# Edits to a minibinder for a SiaC family protein

The target is a SiaC family regulatory phosphoprotein domain-containing protein from Bacteroidota.

Target sequence: MGYLKIDATEDSPEVLLDADLSIFQIMGNSTPEDVNQVYKPIIDWLETDGSHLDHCQCKLFFRYLSSSSHHMVFNMLRKLNSMHNRGRKLTIEWAYENIDDDMLRLGLDFSSILEIPFEFSPRN

Starting binder: PPSKEERLEKKLKVIYRLLKFLIENAGDEGPSEEIREERKFYLEVIAYIIEQEFEDEEEERRRRRRRR

The predicted pose of the binder on its target:
Amino acid sequence: MGYLKIDATEDSPEVLLDADLSIFQIMGNSTPEDVNQVYKPIIDWLETDGSHLDHCQCKLFFRYLSSSSHHMVFNMLRKLNSMHNRGRKLTIEWAYENIDDDMLRLGLDFSSILEIPFEFSPRN
Amino acid sequence: PPSKEERLEKKLKVIYRLLKFLIENAGDEGPSEEIREERKFYLEVIAYIIEQEFEDEEEERRRRRRRR
Repeated sequence: MGYLKIDATEDSPEVLLDADLSIFQIMGNSTPEDVNQVYKPIIDWLETDGSHLDHCQCKLFFRYLSSSSHHMVFNMLRKLNSMHNRGRKLTIEWAYENIDDDMLRLGLDFSSILEIPFEFSPRN
Repeated sequence: PPSKEERLEKKLKVIYRLLKFLIENAGDEGPSEEIREERKFYLEVIAYIIEQEFEDEEEERRRRRRRR
């Protein structure tokens, strides 16, 4: 059974993962004191209970990302990219606030580095 | 679809931008933990891009060796 739900806090995003329903959603702020407490459960899920995730548009919407969150998000994206390259039908929806040029640039950088397809979704 | 050259050009532009940030901040005394993590992230991205290109080059060398 591939389900993981973590409620958002002021400093950490909401996480909703369900491999059976093809749901992968992370939304909110990511400025935690310990990024491993936020991202390790997600990466572990992808390697274990969620390893059968397929036919999924993975939705990411970060309003803020600390520097340590950047490399953890990159590590998570590399895992999804590896799954895509091994045959899974996965895509990334990179949502960003319309005025956040830095977040858009980050997503564009990731998209140019990785093979997994990105779709960009501006938000008001 | 983008050509190999177009993909490489985009990757090189990313590397160049990240290296510029690292050079402009070189010699910063007593950087915060956030700045240290940012530098680590930039280095990880650069290393990843380079490693992928080395893997592609090794595959190309194997193909050329088979033709001889």

Every structure and binding effect described here is computed, not measured, and any of them could be wrong.

## F41N + Y48F

Both edits fall on binder helix 2. F41 packs against the target's H70, H71, F74, L106 and F110, while Y48 packs against F74, R78, I113 and L114. The first edit puts a small polar amide in place of an aromatic ring; the second removes only a hydroxyl.

When F41N + Y48F is applied, contact with the target should weaken greatly, so the best design so far stands. The model settles on no reliable pose, which leaves no new contacts to read. N41 probably suits the greasy surface around F74, L106 and F110 poorly, but the share due to Y48F is unknown.

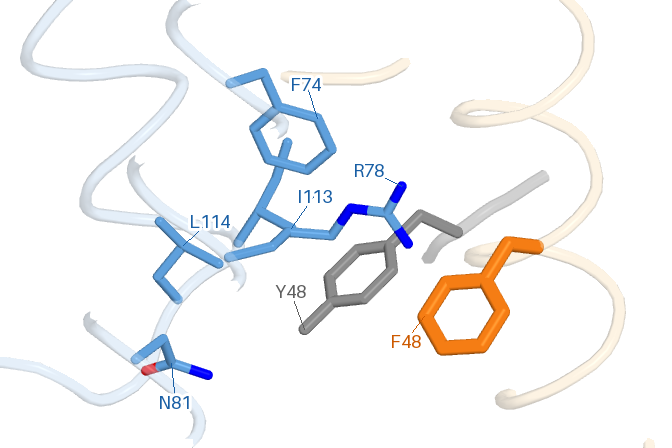
Close-up of Y48F, with the old side chain in gray, the new one in orange and the target's F74, R78, N81, I113 and L114 in blue. Dashes in these pictures mark polar contacts in a single prediction; some don't hold up in repeat predictions, and the text doesn't count them.

## F41S + V45L

F41 is edited again, this time to a small hydroxyl side chain. One helical turn along, V45 packs on the target's F74, and V45L lengthens that aliphatic side chain.

Taken together, the F41S + V45L variant may well bind the target far less tightly than the running best, and it is set aside. Its pose is again unreliable. Serine, like asparagine, cannot replace the bulk of the F41 ring, which is a plausible cause, though V45L is not cleared by this result.

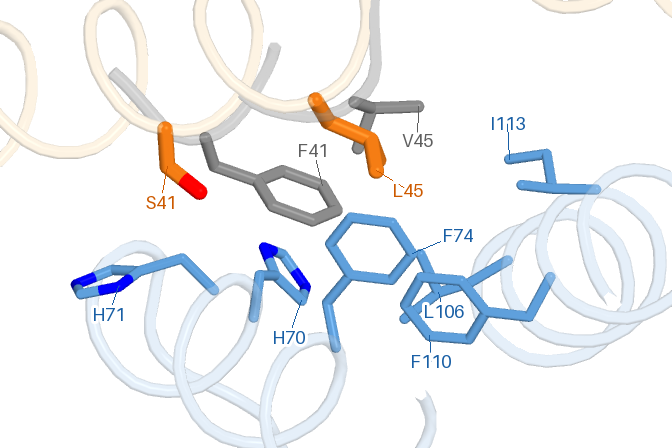
Close-up of F41S and V45L, laid onto the earlier design's pose, with the target's H70, H71, F74, L106, F110 and I113.

## E44Y + V45L

V45L returns with a new partner. E44, on the same helix, only grazes the target's H71 and F74; E44Y exchanges its acid for a large aromatic side chain with a hydroxyl.

Note re E44Y + V45L: the pair is predicted to improve affinity for the target by a wide margin, and both edits are carried forward. Y44 now packs on H71 and F74 and hydrogen-bonds to R78, while L45 reaches I113 as well as F74. F41 gives up L106 and Y48 gives up L114. The added aromatic and aliphatic surface probably outweighs those losses, but the gain belongs to the pair.

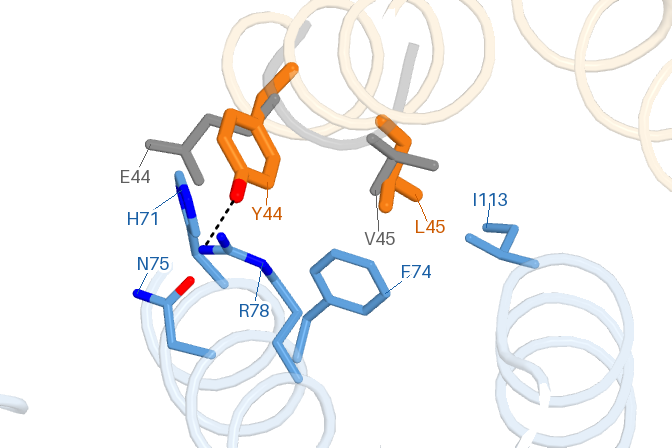
Close-up of E44Y and V45L, with the target's H71, F74, N75, R78 and I113.

## Y44D + D56E

Y44, now packed on H71 and F74 and bonded to R78, becomes a short acid. D56, further along helix 2, has no steady target contact, and D56E keeps its charge on a longer side chain.

When Y44D + D56E is applied, contact with the target should weaken, so Y44 and D56 stay. D44 keeps H71, through packing and a hydrogen bond, but loses F74 and R78. E56 comes near the target's E115, a like charge. K40, F41 and Y48 gain packing on H71, L106 and L114, while E34 loses its side-chain bond to the backbone of S67. The lost aromatic surface is a likely cause, with E56 a possible contributor.

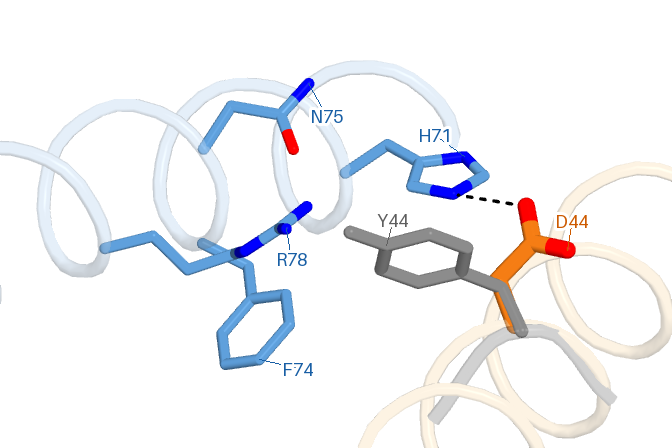
Close-up of Y44D, with the target's H71, F74, N75 and R78.

## P1N + Y44D

Y44D is tried again, now beside P1N, an edit in the loop at the binder's start, where P1 touches nothing on the target.

Taken together, the P1N + Y44D variant may well bind the target less tightly than the running best, which remains in place. N1 makes no steady contact either. D44 again holds H71 alone, and F41 and Y48 again pick up L106 and L114. With the partner changed and the prediction still unfavorable, Y44D is the likelier source of the loss in this background.

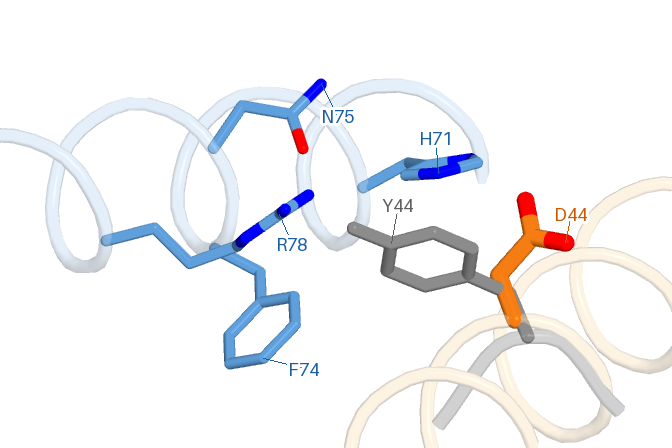
Close-up of Y44D, with the target's H71, F74, N75 and R78.

## R17Q + E34K

R17, on helix 1, forms a salt bridge with the target's D109 and also packs on R105, despite their like charges. E34, near the start of helix 2, bonds to S67 through its own backbone and, through its side chain, to the backbone of S67. R17Q removes a positive charge; E34K reverses a negative one.

Note re R17Q + E34K: the pair is predicted to weaken affinity for the target severely, and neither edit is kept. No dependable pose emerges. Q17 cannot form a salt bridge with D109, which may explain part of the loss, but E34K cannot be separated from it.

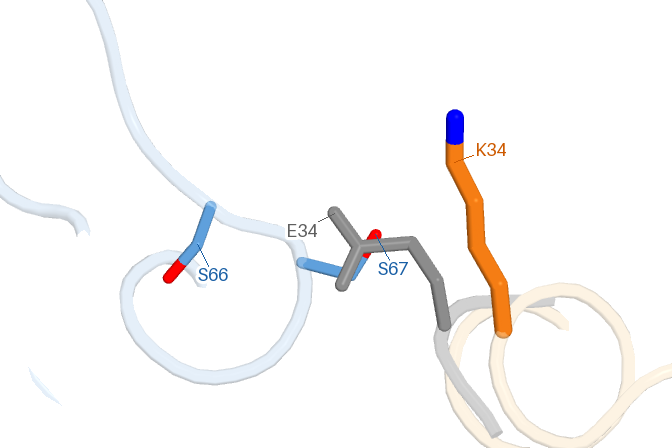
Close-up of E34K, with the target's S66 and S67.

## R7K + K40D

R7, on helix 1, comes only marginally near the target's S112, and R7K preserves its positive charge. K40, on helix 2, has no steady contact, and K40D reverses its charge.

When R7K + K40D is applied, contact with the target should persist at about the same strength, and the best design so far is retained. Neither new residue touches the target steadily. Q52 gains a side-chain bond to the backbone of I113, while E34 loses its equivalent bond to S67. Both edited positions probably lie too far from the target to matter much.

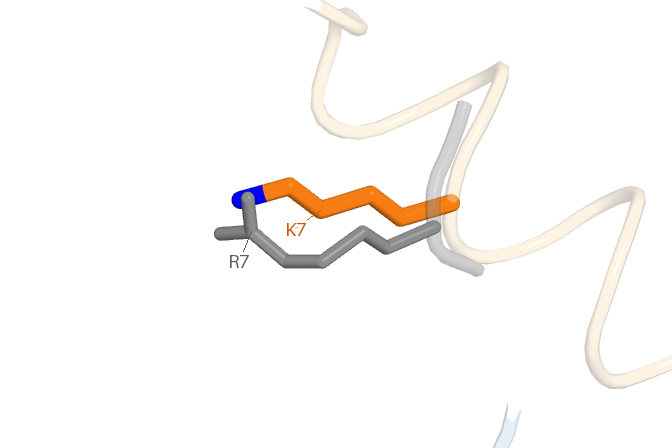
Close-up of R7K, with no target residue near enough to be drawn.

## E38M + E59R

E38, on helix 2, lies at the edge of contact with the target's S67; E38M trades its charge for a flexible, largely nonpolar side chain. E59, far along the same helix, touches nothing, and E59R reverses its charge.

Taken together, the E38M + E59R variant may well bind the target more tightly than the running best, and both edits go forward. M38 packs on S67 and H70, and V14 adds I113 to its contacts. R59 still makes no target contact. The new nonpolar packing by M38 is the more visible explanation, though E59R is not tested apart.

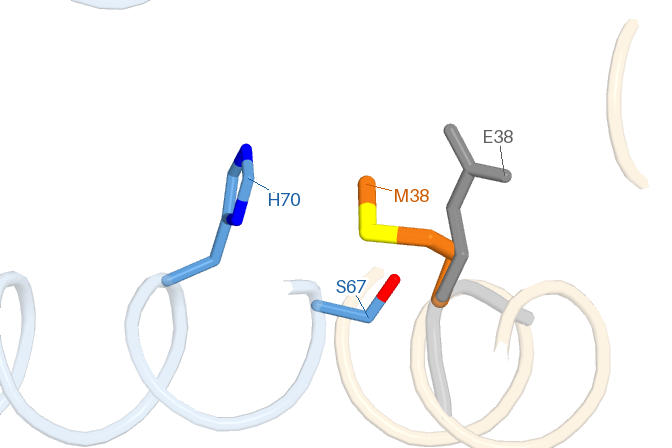
Close-up of E38M, with the target's S67 and H70.

## E34F + M38I + Y44F

Three helix 2 positions change together. E34 bonds to S67 through its backbone, M38 packs on S67 and H70, and Y44 packs on H71 and F74 while bonding to R78. E34F adds a ring, M38I substitutes a branched side chain, and Y44F drops a hydroxyl.

Note re E34F + M38I + Y44F: the set is predicted to weaken affinity for the target drastically, so all three original residues stay. The pose cannot be trusted. F44 lacks the hydroxyl needed for the bond to R78, a possible contributor, but the three effects cannot be divided.

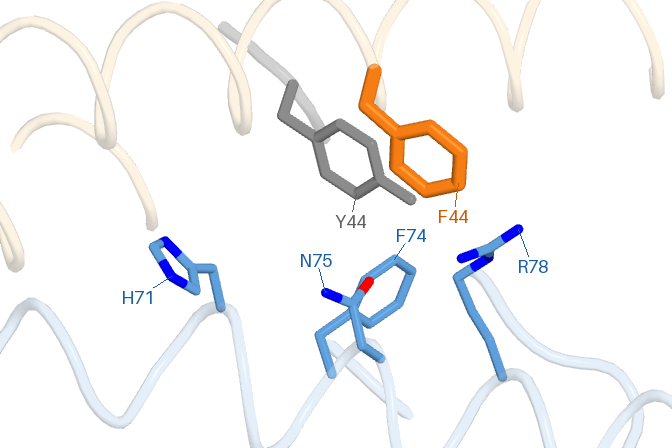
Close-up of Y44F, with the target's H71, F74, N75 and R78.

## E34M + Y48F

E34, bonded through its backbone to S67, receives a nonpolar side chain. Y48, packed on F74, R78, I113 and L114, again loses only its hydroxyl.

When E34M + Y48F is applied, contact with the target should weaken markedly, and the best design so far is unchanged. Again there is no dependable pose. Y48F has now appeared in two poorly ranked pairs, which raises suspicion about losing the hydroxyl, but each pair also alters another contact residue.

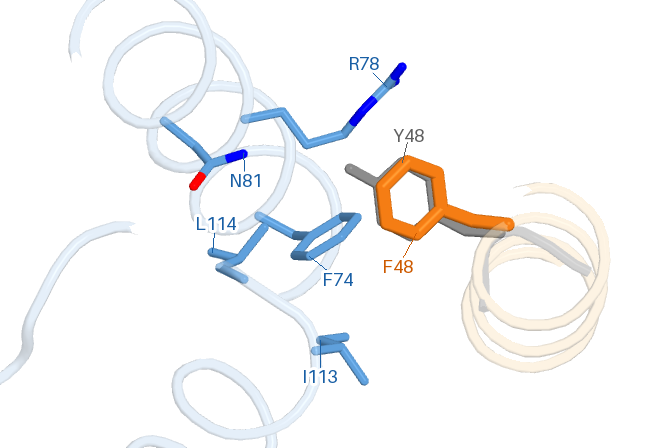
Close-up of Y48F, with the target's F74, R78, N81, I113 and L114.

## V14K + E37L

V14, on helix 1, packs on the target's D109 and I113; V14K makes it long and positively charged. E37, on helix 2, packs on S67, and E37L removes its acid.

Taken together, the V14K + E37L variant may well bind the target much less tightly than the running best, and V14 and E37 remain. The modelled pose is unreliable. A charge placed against I113 is a reasonable suspect, though losing the acid beside S67 could matter too.

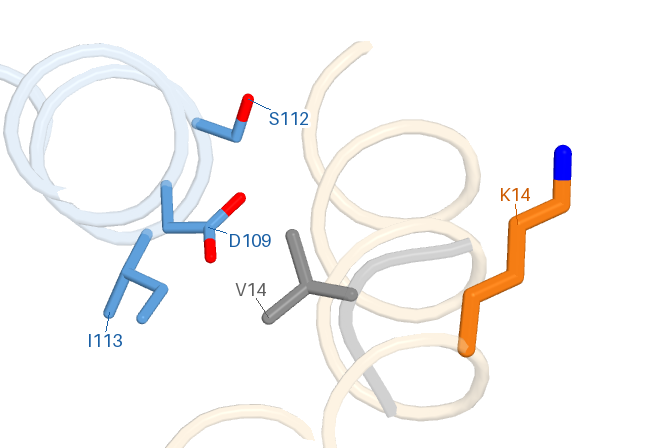
Close-up of V14K, laid onto the earlier design's pose, with the target's D109, S112 and I113.

## V14D + Y44D

V14 now receives a negative charge where it meets D109 and I113. Y44D again replaces the aromatic side chain beside H71, F74 and R78.

Note re V14D + Y44D: the pair is predicted to weaken affinity for the target profoundly, and it is dropped. No pose is reliable enough to interpret. D14 would bring an acid close to the target's acidic D109, a likely repulsion, while Y44D may add its own cost.

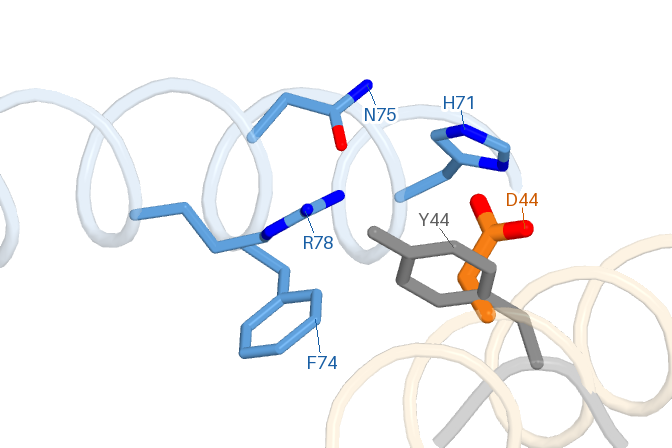
Close-up of Y44D, with the target's H71, F74, N75 and R78.

## L18Y + E37D + D56E

L18, on helix 1, has no steady target contact; L18Y adds an aromatic ring and a hydroxyl. E37 packs on S67, and E37D shortens the acid. D56E lengthens an acid that touches nothing.

When L18Y + E37D + D56E is applied, contact with the target should strengthen, and all three edits are carried forward. Y18 packs on and hydrogen-bonds to D109. D37 bonds to S67 and packs on S67 and S68, whereas E56 stays out of contact. E34 trades its backbone bond to S67 for packing, F41 exchanges F74 for L106, and V14 loses I113. The new polar contacts at D109 and S67 probably help, but the credit is shared.

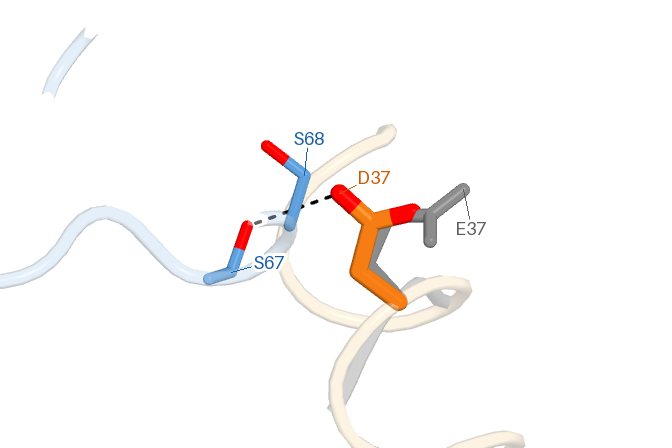
Close-up of E37D, with the target's S67 and S68.

## K10S + I49K

K10, on helix 1, barely reaches the target's S112, and K10S shortens it to a neutral side chain. I49, on helix 2, packs on I113; I49K replaces that aliphatic surface with a charged chain.

Taken together, the K10S + I49K variant may well bind the target far less tightly than the running best, so K10 and I49 stay. The model finds no convincing pose. Charge in place of nonpolar packing on I113 is the likelier problem, though the pair does not prove it.

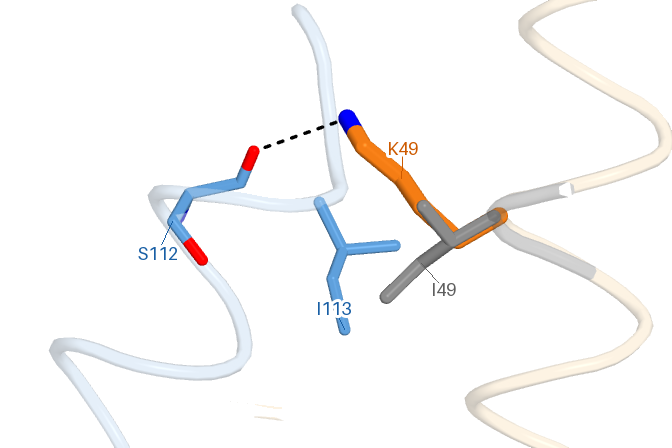
Close-up of I49K, with the target's S112 and I113.

## D37Q + Y44N + Y48K

All three edits are on helix 2. D37 bonds to S67 and packs on S67 and S68; Y44 packs on H71, F74 and R78 and bonds to R78; Y48 packs on F74, R78, I113 and L114. They become two neutral amides and a lysine.

Note re D37Q + Y44N + Y48K: the set is predicted to weaken affinity for the target very strongly, and none of it is kept. There is no trustworthy pose. K48 would place a positive charge near the positive R78 and remove an aromatic ring, a likely handicap that cannot be isolated here.

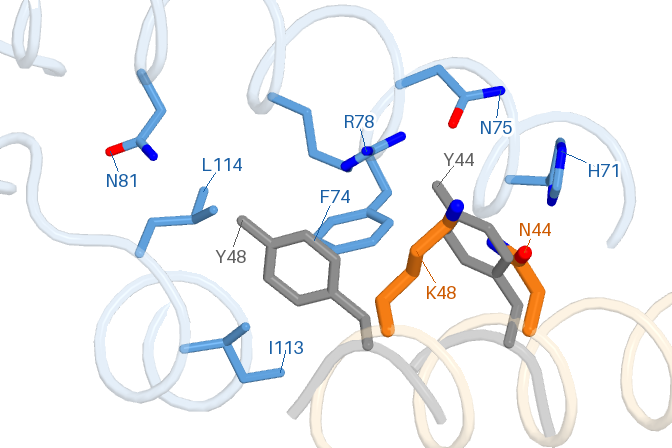
Close-up of Y48K and Y44N, with the target's H71, F74, N75, R78, N81, I113 and L114.

## Y44D + L45A

Y44D returns, this time beside a change to its neighbor. Y44 packs on H71, F74 and R78 and bonds to R78; L45 packs on F74 and I113, and L45A cuts it to a single methyl.

When Y44D + L45A is applied, contact with the target should strengthen, and both edits are carried forward. D44 packs on and bonds to H71 and forms a salt bridge with R78. A45 keeps only F74, but V14 regains I113, F41 regains F74, and Y48 bonds to N81. The opposite charges of D44 and R78 probably help. Y44D fared worse beside L45, so the smaller neighbor may matter, although other residues have also changed since then.

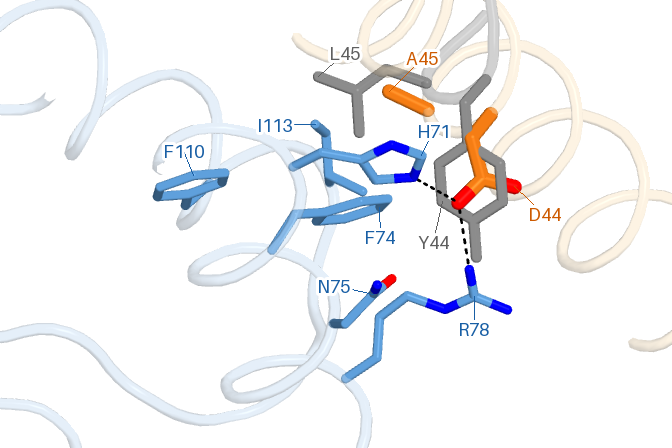
Close-up of Y44D and L45A, with the target's H71, F74, N75, R78, F110 and I113.

## R7K + I23E

Both positions are on helix 1, and neither R7 nor I23 has a steady target contact. R7K keeps the charge; I23E turns an aliphatic side chain into an acid.

Taken together, the R7K + I23E variant may well bind the target much less tightly than the running best, and it goes no further. K7 and E23 touch nothing, and the only listed loss is the D44 salt bridge with R78, which hardly explains so large a drop. R7K was nearly neutral in an earlier pair, so I23E is the likelier culprit, perhaps by disturbing the binder's own packing.

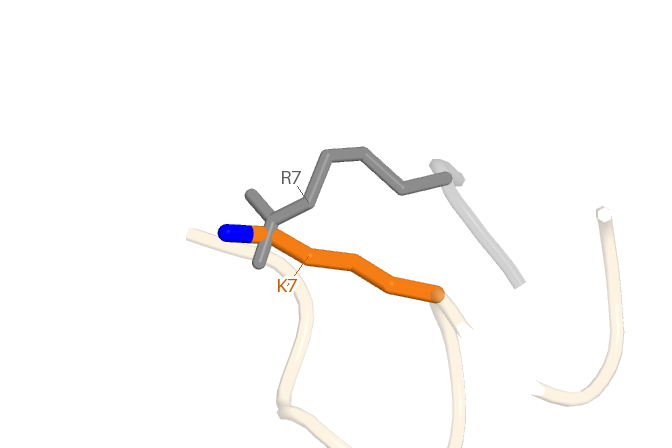
Close-up of R7K, with no target residue near enough to be drawn.

## E33G + D44E

E33, at the start of helix 2, only brushes the target's S67, and E33G removes its side chain. D44 packs on and bonds to H71 and pairs with R78; D44E lengthens the acid.

Note re E33G + D44E: the pair is predicted to leave affinity for the target about as it is, and the best design so far is kept. G33 makes no contact, and E44 retains only its packing on H71. The contacts do not explain why losing the bond and salt bridge costs so little.

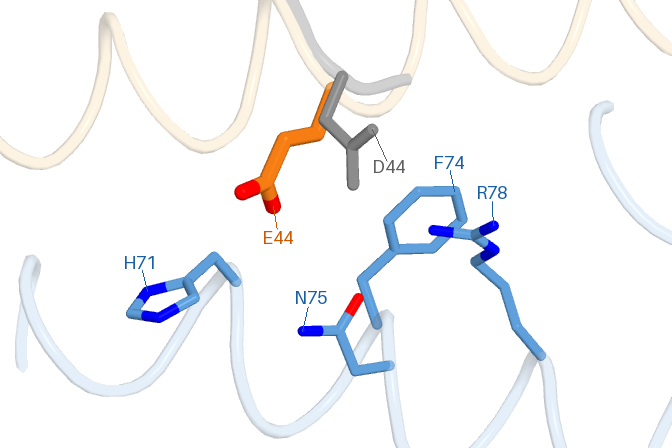
Close-up of D44E, with the target's H71, F74, N75 and R78.

## The best design overall

The best design overall is the Y44D + L45A variant, which also carries E38M, E59R, L18Y, E37D and D56E. It is predicted to bind far more tightly than the starting design.

Final binder: PPSKEERLEKKLKVIYRYLKFLIENAGDEGPSEEIRDMRKFYLDAIAYIIEQEFEEEERERRRRRRRR

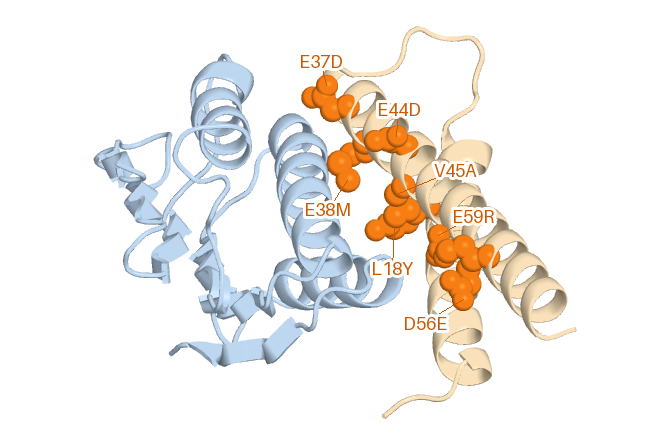
The whole final complex, with the target in pale blue, the binder in pale orange and the side chains that differ from the start shown as orange spheres.

## What this target wants from a binder

The predictions favor a nonpolar center on helix 2. F41 should stay large and aromatic against H70, H71, F74, L106 and F110, since both small polar replacements coincide with severe predicted losses. I49 should probably stay aliphatic against I113. Y48 looks best left as tyrosine: phenylalanine and lysine appear only in poorly ranked sets, though never alone.

Around that center, the predictions favor matched polarity. On helix 1, R17 suits the acidic D109, Y18 adds contact there, and V14 is best kept nonpolar, with charge of either sign suspect. On helix 2, a short acid at position 37 suits S67 and S68, and M38 packs on S67 and H70. E34 is safest unchanged, though its replacements were never tested alone.

Positions 44 and 45 are best chosen together. Tyrosine beside leucine and aspartate beside alanine both appear in improved designs, while aspartate beside leucine does not. Positions without target contact also deserve care: R7K seems tolerable, but an acid at I23 is a risk. Above all, the predictions advise against small polar or charged side chains facing F74, L106, F110 and I113, unless a partner such as R78 is there to meet the charge.